Student: How does a small helical binder grip a site that mixes acidic side chains with basic ones, nonpolar surface and exposed loop backbone? The target is a CDI immunity protein domain-containing protein from Bacillota.

Target sequence: MMSFEQVIDIFGDYLALDTEMEVCKSRYGYIRVEFHGTGELPGYCSGMVCHTPKELFDLLLSDYESYLEIQRTKGCRNVTEEDKNEIAALCQSHLERWEKGNAR

Starting 72-residue minibinder: SNGLTPAETEAQAREYIAIIEGLSVDLAALQARDANEGEAMSKDARKDVQEQIRYTQRRIRYVTPSLIELLQ

A model of the two together, with the target as the first chain:
């Protein structure tokens, strides 16, 4: 059974890159917090509470995939199947670490 | 700045503006769908719409600084 901290470690690479979000410990589990840059709501965050490590894993995997899509497309075009395949390959190690950690 | 003529810079800026406008229209449509139809959707369908909203917002946030950098 994986802990929240082990899930965060799996995504250490992603979390080091994406400056618009953090994962924060709370009394209710962990919160994925998004920061907006300057604008109408500077510093405002959209918080998502994760009550279990599985919820955090699923959330961070989805966030990382979205991040990679935007990096590849520059936000300027839609993803192709080739993009999706390459992104899935990058995420394969994250999935394997999750599965390995839960096989015990 | 370096690497683009003024005409190329203007053309690139117009392209980013058009992209942001298109994404803003998509976002408004998704947000309206969530607001108007969300309670009638399955949990999975509503989650998908909300993920698309968030993804579209992230695209806008990514492209906007690129436009600003062009205009320095």
């Amino acid at each position: 059974m994986m802990s929240f901290e082990q899930v965060i470690d799996i995504f250490g690479d992603y979390l080091a890159l994406d400056t618009e979000m953090e994962v924060c410990k709370s009394r209710y589990g962990y919160i994925r917090v998004e920061f907006h840059g300057t604008g109408e709501l500077p510093g405002y965050c959209s918080g998502m509470v994760c009550h279990t490590p599985k919820e955090l894993f699923d959330l961070l995997l989805s966030d990382y995939e979205s991040y990679l899509e935007i990096q590849r497309t520059k936000g300027c075009r839609n993803v192709t199947e080739e993009d999706k395949n390459e992104i899935a390959a990058l995420c394969q190690s994250h999935l394997e670490r999750w599965e390995k950690g839960n096989a015990r | 700045s370096n690497g683009l003529t003024p005409a190329e810079t203007e053309a690139q800026a117009r392209e980013y503006i058009a992209i942001i406008e298109g994404l803003s229209v998509d976002l408004a449509a998704l947000q309206a769908r969530d607001a108007n139809e969300g309670e009638a959707m399955s949990k999975d369908a509503r989650k998908d719409v909300q993920e698309q909203i968030r993804y579209t917002q992230r695209r806008i946030r990514y492209v906007t600084p690129s436009l600003i950098e062009l205009l320095q």

Tutor: It has to match charge and shape together. Every structure and binding outcome here is computed rather than measured.

Student: The first binder mutant carries Y62V and V63K. Is that positive, negative or null for predicted affinity?

Tutor: Most likely strongly negative. In the start, Tyr62 rests against the target's Ile70 and Lys74, and Val63 against its Gly75. The mutant has no reliable pose. Losing the ring and adding a charge beside it could each spoil that fit.

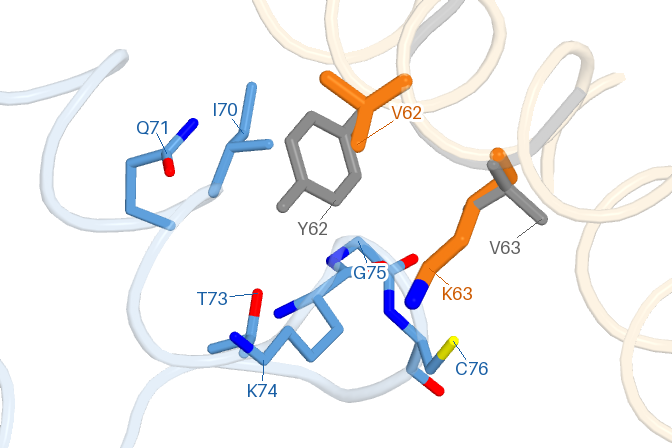
Y62V and V63K are overlaid on the earlier pose, with old side chains gray, new ones orange, and target residues, including Ile70, Lys74 and Gly75, blue. These views use one predicted model apiece and draw its polar contacts as dashes; the text follows the consensus of the predictions, so the two can differ.

Student: Is predicted binding worse or better with S24E, D34L and E69K?

Tutor: Neither; it is about the same. None of these binder positions keeps steady contact with the target before or after, which probably explains the tolerance. The start remains the running best.

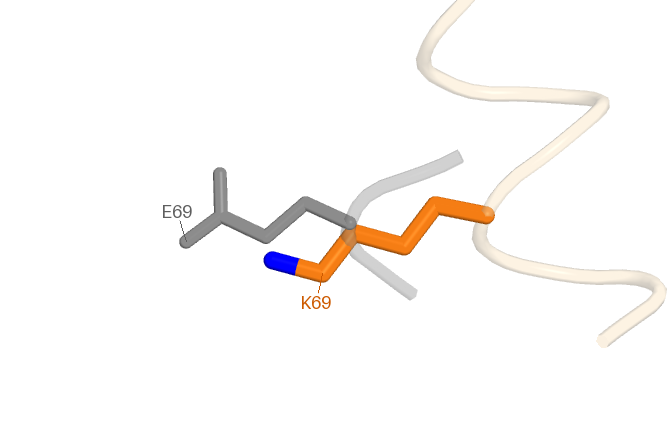
The binder's E69K is shown, with no target residue near enough to draw.

Student: Is the mutant with I19V and R61K expected to bind worse than the running best?

Tutor: Yes, far worse in the prediction. Binder Ile19 touches target Cys76, while Arg61 forms salt bridges with target Glu20 and Glu34 and leans on its His36. No convincing placement survives. Lysine keeps the charge but may not span both acids as arginine's broad tip does, though neither edit is isolated.

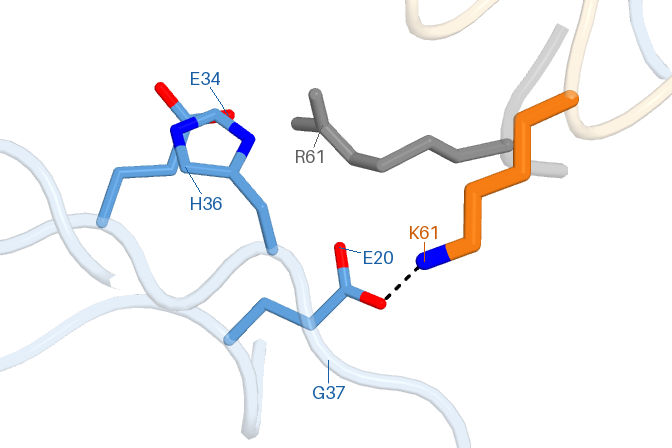
R61K appears beside target Glu20, Glu34 and His36.

Student: Is I19T with E51F neutral for modelled binding?

Tutor: No, it is predicted to be very detrimental. Binder Glu51 only grazes target Ser62, and threonine brings a hydroxyl to where Ile19 meets target Cys76. The mutant's position is too uncertain to assign new contacts.

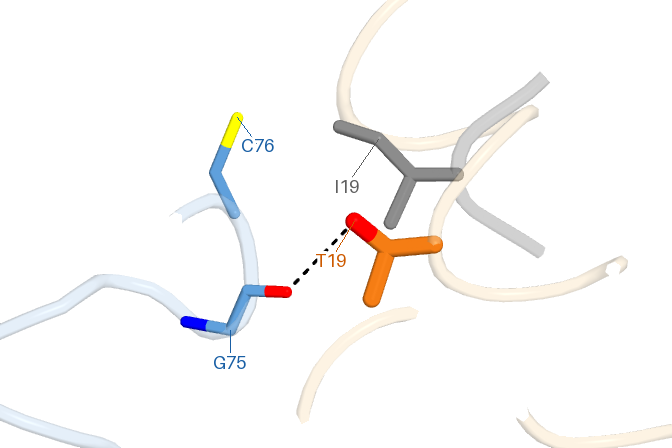
I19T is shown with target Gly75 and Cys76.

Student: Is predicted binding preserved, improved or reduced following I19V and E51F?

Tutor: Reduced, though less severely. Val19 still touches target Cys76, and Phe51 lies against target Ser62. Binder Arg58 gains a salt bridge to target Glu20 but loses hydrogen bonds to target Tyr14 and the Asp63 backbone. Only position 19 differs from the previous mutant, so it seems to prefer nonpolar valine to similarly shaped threonine.

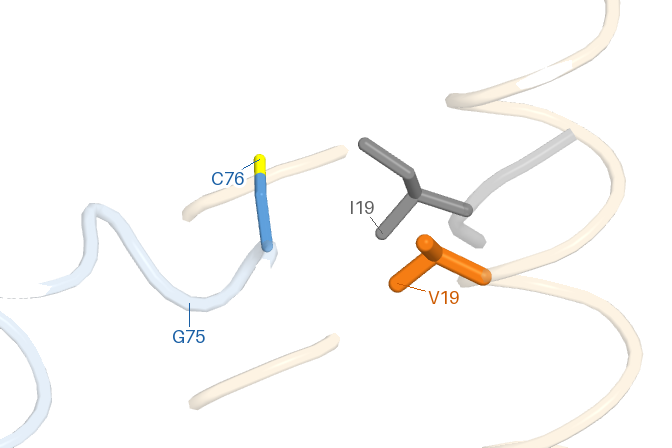
I19V is shown with target Gly75 and Cys76.

Student: L23A, R54F and Y55D would impair modelled recognition of the target. True?

Tutor: True, the predicted loss is large. Binder Leu23 just brushes target Gly75, but Arg54 pairs with target Glu34 and Asp63, and Tyr55 covers target Ser66, Glu69 and Ile70, hydrogen-bonding to that glutamate. The mutant finds no settled pose. An aspartate facing target Glu69 may be repelled.

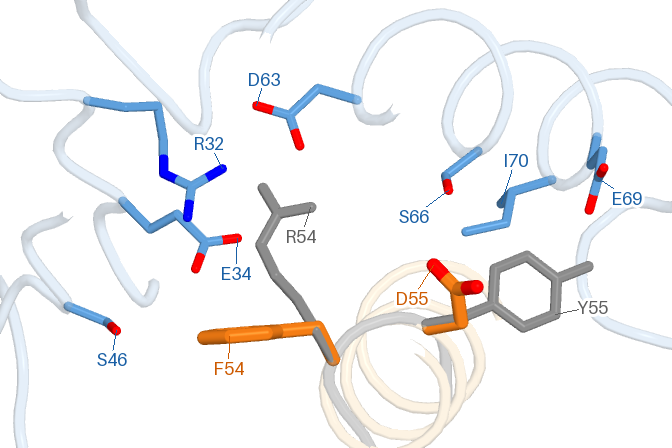
R54F and Y55D are overlaid on the earlier pose near target Glu34, Asp63, Glu69 and Ile70.

Student: How do R59M, R61H and Y62V together rate for expected affinity?

Tutor: Very negative, most likely. Binder Arg59 lies on target Ile70 and hydrogen-bonds to the target's Gly75 backbone and Asn78. Methionine cannot donate those bonds, and the other edits remove Arg61's reach and Tyr62's ring. Any of these could explain why no credible complex emerges.

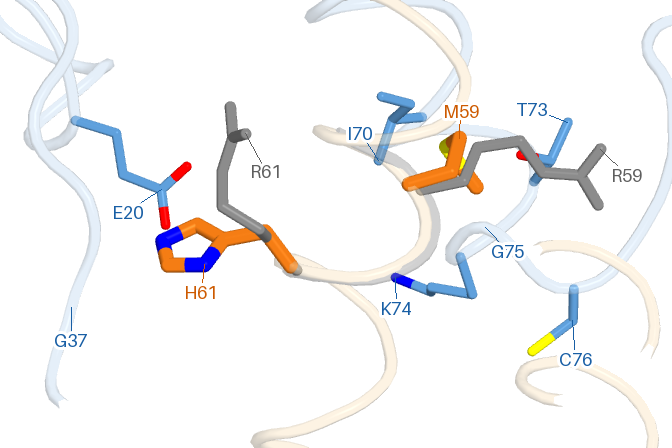
R61H and R59M are overlaid on the earlier pose near target Glu20, Ile70 and Gly75.

Student: Does computed binding get better or worse with R54H and V63T?

Tutor: Much worse. Histidine is shorter than Arg54 and mostly uncharged, while threonine adds polarity where Val63 meets target Gly75. With no dependable pose, the contacts cannot separate these effects.

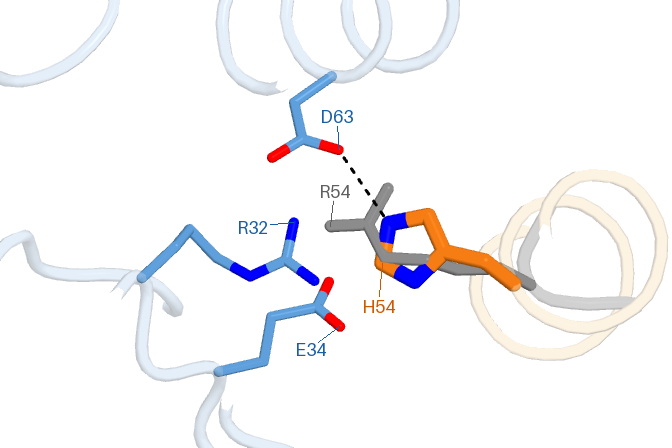
R54H appears with target Arg32, Glu34 and Asp63.

Student: Is the mutant with R54N and Y62Q a poorer predicted binder than the running best?

Tutor: Yes, by a wide margin. It gives up the charge facing target Glu34 and Asp63 and the ring against target Ile70 and Lys74, and cannot be placed reliably. Either loss may matter.

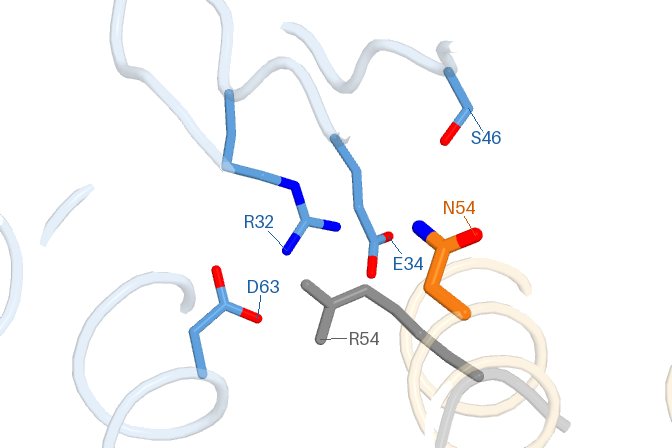
R54N appears with target Arg32, Glu34 and Asp63.

Student: Are D48E and P65K neutral as far as predicted binding goes?

Tutor: No, they are computed to be highly beneficial, and both carry forward into a new running best. Binder Pro65 has no steady partner, whereas Lys65 forms a salt bridge with target Glu20 and touches target Thr38. Replacing proline may also steady the second helix. Position 48 makes no lasting contact either way, so P65K is the likelier cause, though it is not isolated.

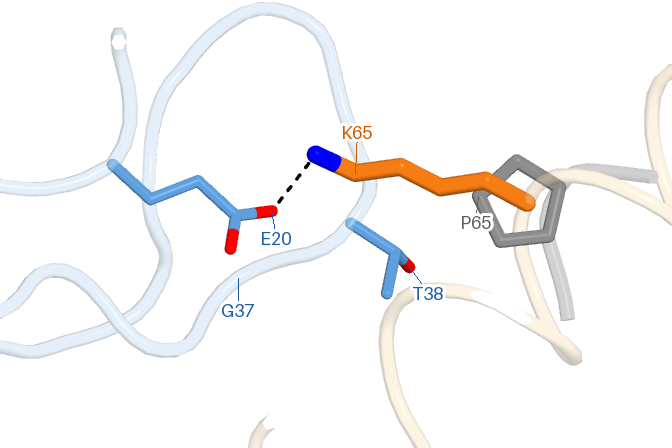
P65K is shown with target Glu20, Gly37 and Thr38.

Student: Following R58Y and V63L, is modelled binding preserved, improved or reduced?

Tutor: Greatly reduced. Binder Arg58 pairs with target Asp18 and Asp63 and hydrogen-bonds to target Tyr14. Tyr58 instead rests on target Ser66 and Ile70, while Leu63 keeps valine's contact with target Gly75. Packing seems a poor substitute for that polar network, although leucine's bulk may contribute.

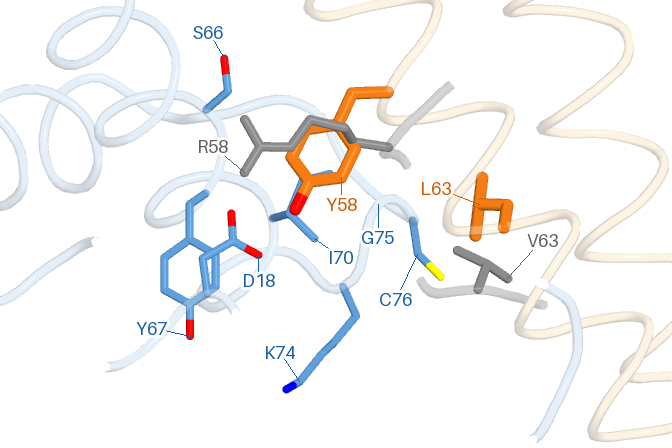
R58Y and V63L appear with target Asp18, Ser66, Ile70 and Gly75.

Student: R54E, Y55I and R58N would impair predicted recognition. True?

Tutor: True, severely so. Both binder arginines pair with target Asp63; one becomes an acid and the other neutral, plausibly turning attraction into repulsion. Isoleucine also lacks Tyr55's hydroxyl for target Glu69. No clear pose remains.

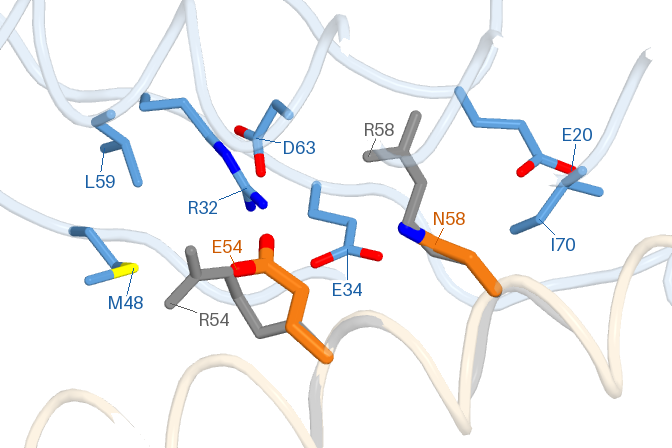
R58N and R54E are overlaid on the earlier pose near target Arg32, Glu34 and Asp63.

Student: Rate G22A, R54V and Y62F as positive, negative or null for predicted affinity.

Tutor: Positive, most likely, and all three join the running best. Binder position 22 stays out of steady contact. Phe62 keeps tyrosine's packing against target Ile70 and Lys74, so the hydroxyl looks dispensable. Val54 gives up arginine's contacts with target Asp63 and Met48, but also removes a like charge near target Arg32.

Binder Arg58 rearranges, trading target Tyr14, Asp18 and the Asp63 backbone for Glu34 and Ser66. It keeps its salt bridge to target Asp63, though it now sits near target Arg32 itself. No single edit can take the credit.

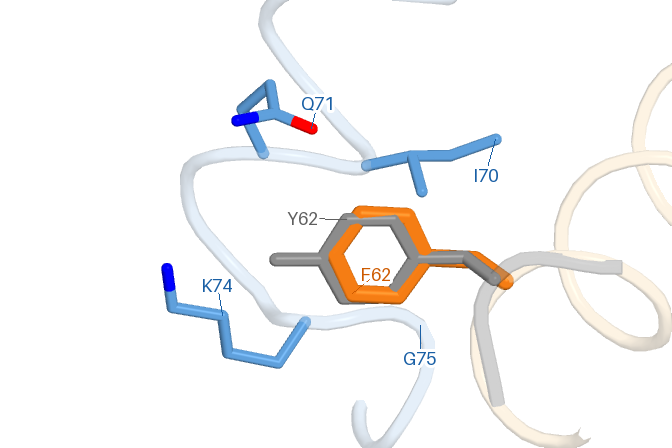
Y62F is shown with target Ile70, Gln71, Lys74 and Gly75.

Student: Is expected binding worse or better with L23S and R58N?

Tutor: Far worse. Binder Leu23 only skims target Gly75, while short, neutral asparagine cannot replace Arg58's salt bridges to target Glu34 and Asp63. That may be why the pose becomes uncertain, though serine could also unsettle the binder's fold.

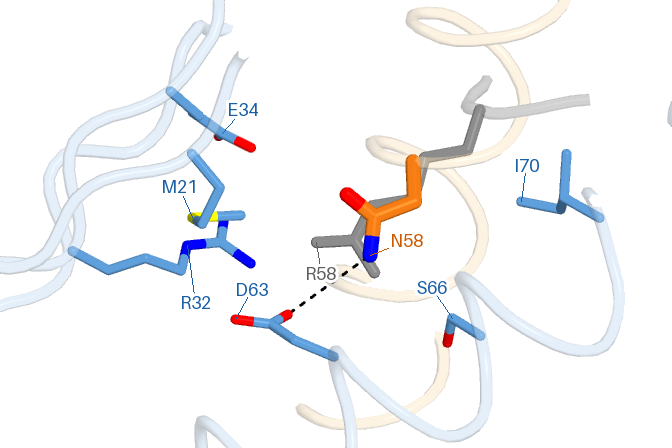
R58N appears with target Glu34, Asp63 and Ser66.

Student: Does the mutant with Y55R, R58D and K65I fall below the running best in predicted binding?

Tutor: Yes, far below. It removes Tyr55's ring from the target helix, puts an acid where Arg58 meets acids, and drops Lys65's charge beside target Glu20. All could contribute to the lack of a trustworthy pose.

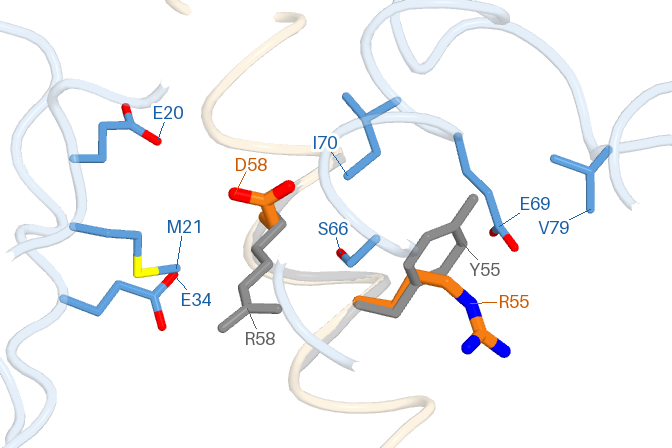
R58D and Y55R are overlaid on the earlier pose near target Glu34, Ser66, Glu69 and Ile70.

Student: Is combining Y55R, R61F and F62Y neutral for computed binding?

Tutor: No, it is predicted to be strongly detrimental, leaving no well-defined complex. Tyr62 fits against target Ile70 and Lys74 in earlier designs, so suspicion falls on losing Tyr55's packing and Arg61's links to target Glu20, Glu34 and His36.

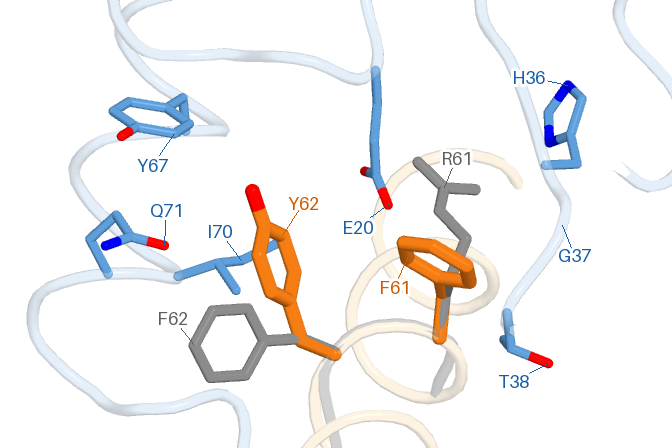
R61F and F62Y are overlaid on the earlier pose near target Glu20, His36 and Ile70.

Student: Which design is best overall?

Tutor: The one carrying G22A, D48E, R54V, Y62F and P65K. It is predicted to bind far better than the start, with a confidently modelled interface.

Final sequence: SNGLTPAETEAQAREYIAIIEALSVDLAALQARDANEGEAMSKDARKEVQEQIVYTQRRIRFVTKSLIELLQ

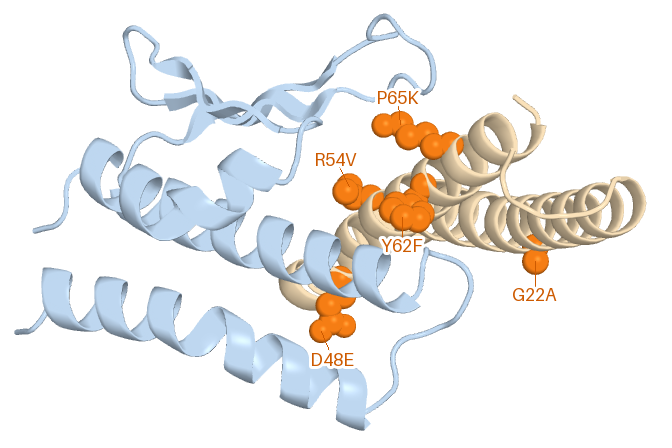
The final complex shows the target in pale blue, the binder in pale orange, and side chains changed from the start as orange spheres.

Student: What does this target want from a binder?

Tutor: The predictions favor long, positive side chains on the binder's second helix: Arg58 for target Glu34 and Asp63, Arg61 for target Glu20 and Glu34, and Lys65 for target Glu20. Binder Arg59 supplies hydrogen bonds to the target loop from Gly75 to Asn78.

They also favor aromatic rings at binder positions 55 and 62, around target Ile70, with nonpolar Ile19 and Val63 against target Cys76 and Gly75, respectively. Binder position 54, near target Arg32, need not be charged.

They disfavor acids facing the target's acids, loss of those rings, and replacement of Arg58, Arg59 or Arg61. Because the edits come in groups, most of these single-position preferences remain inferences.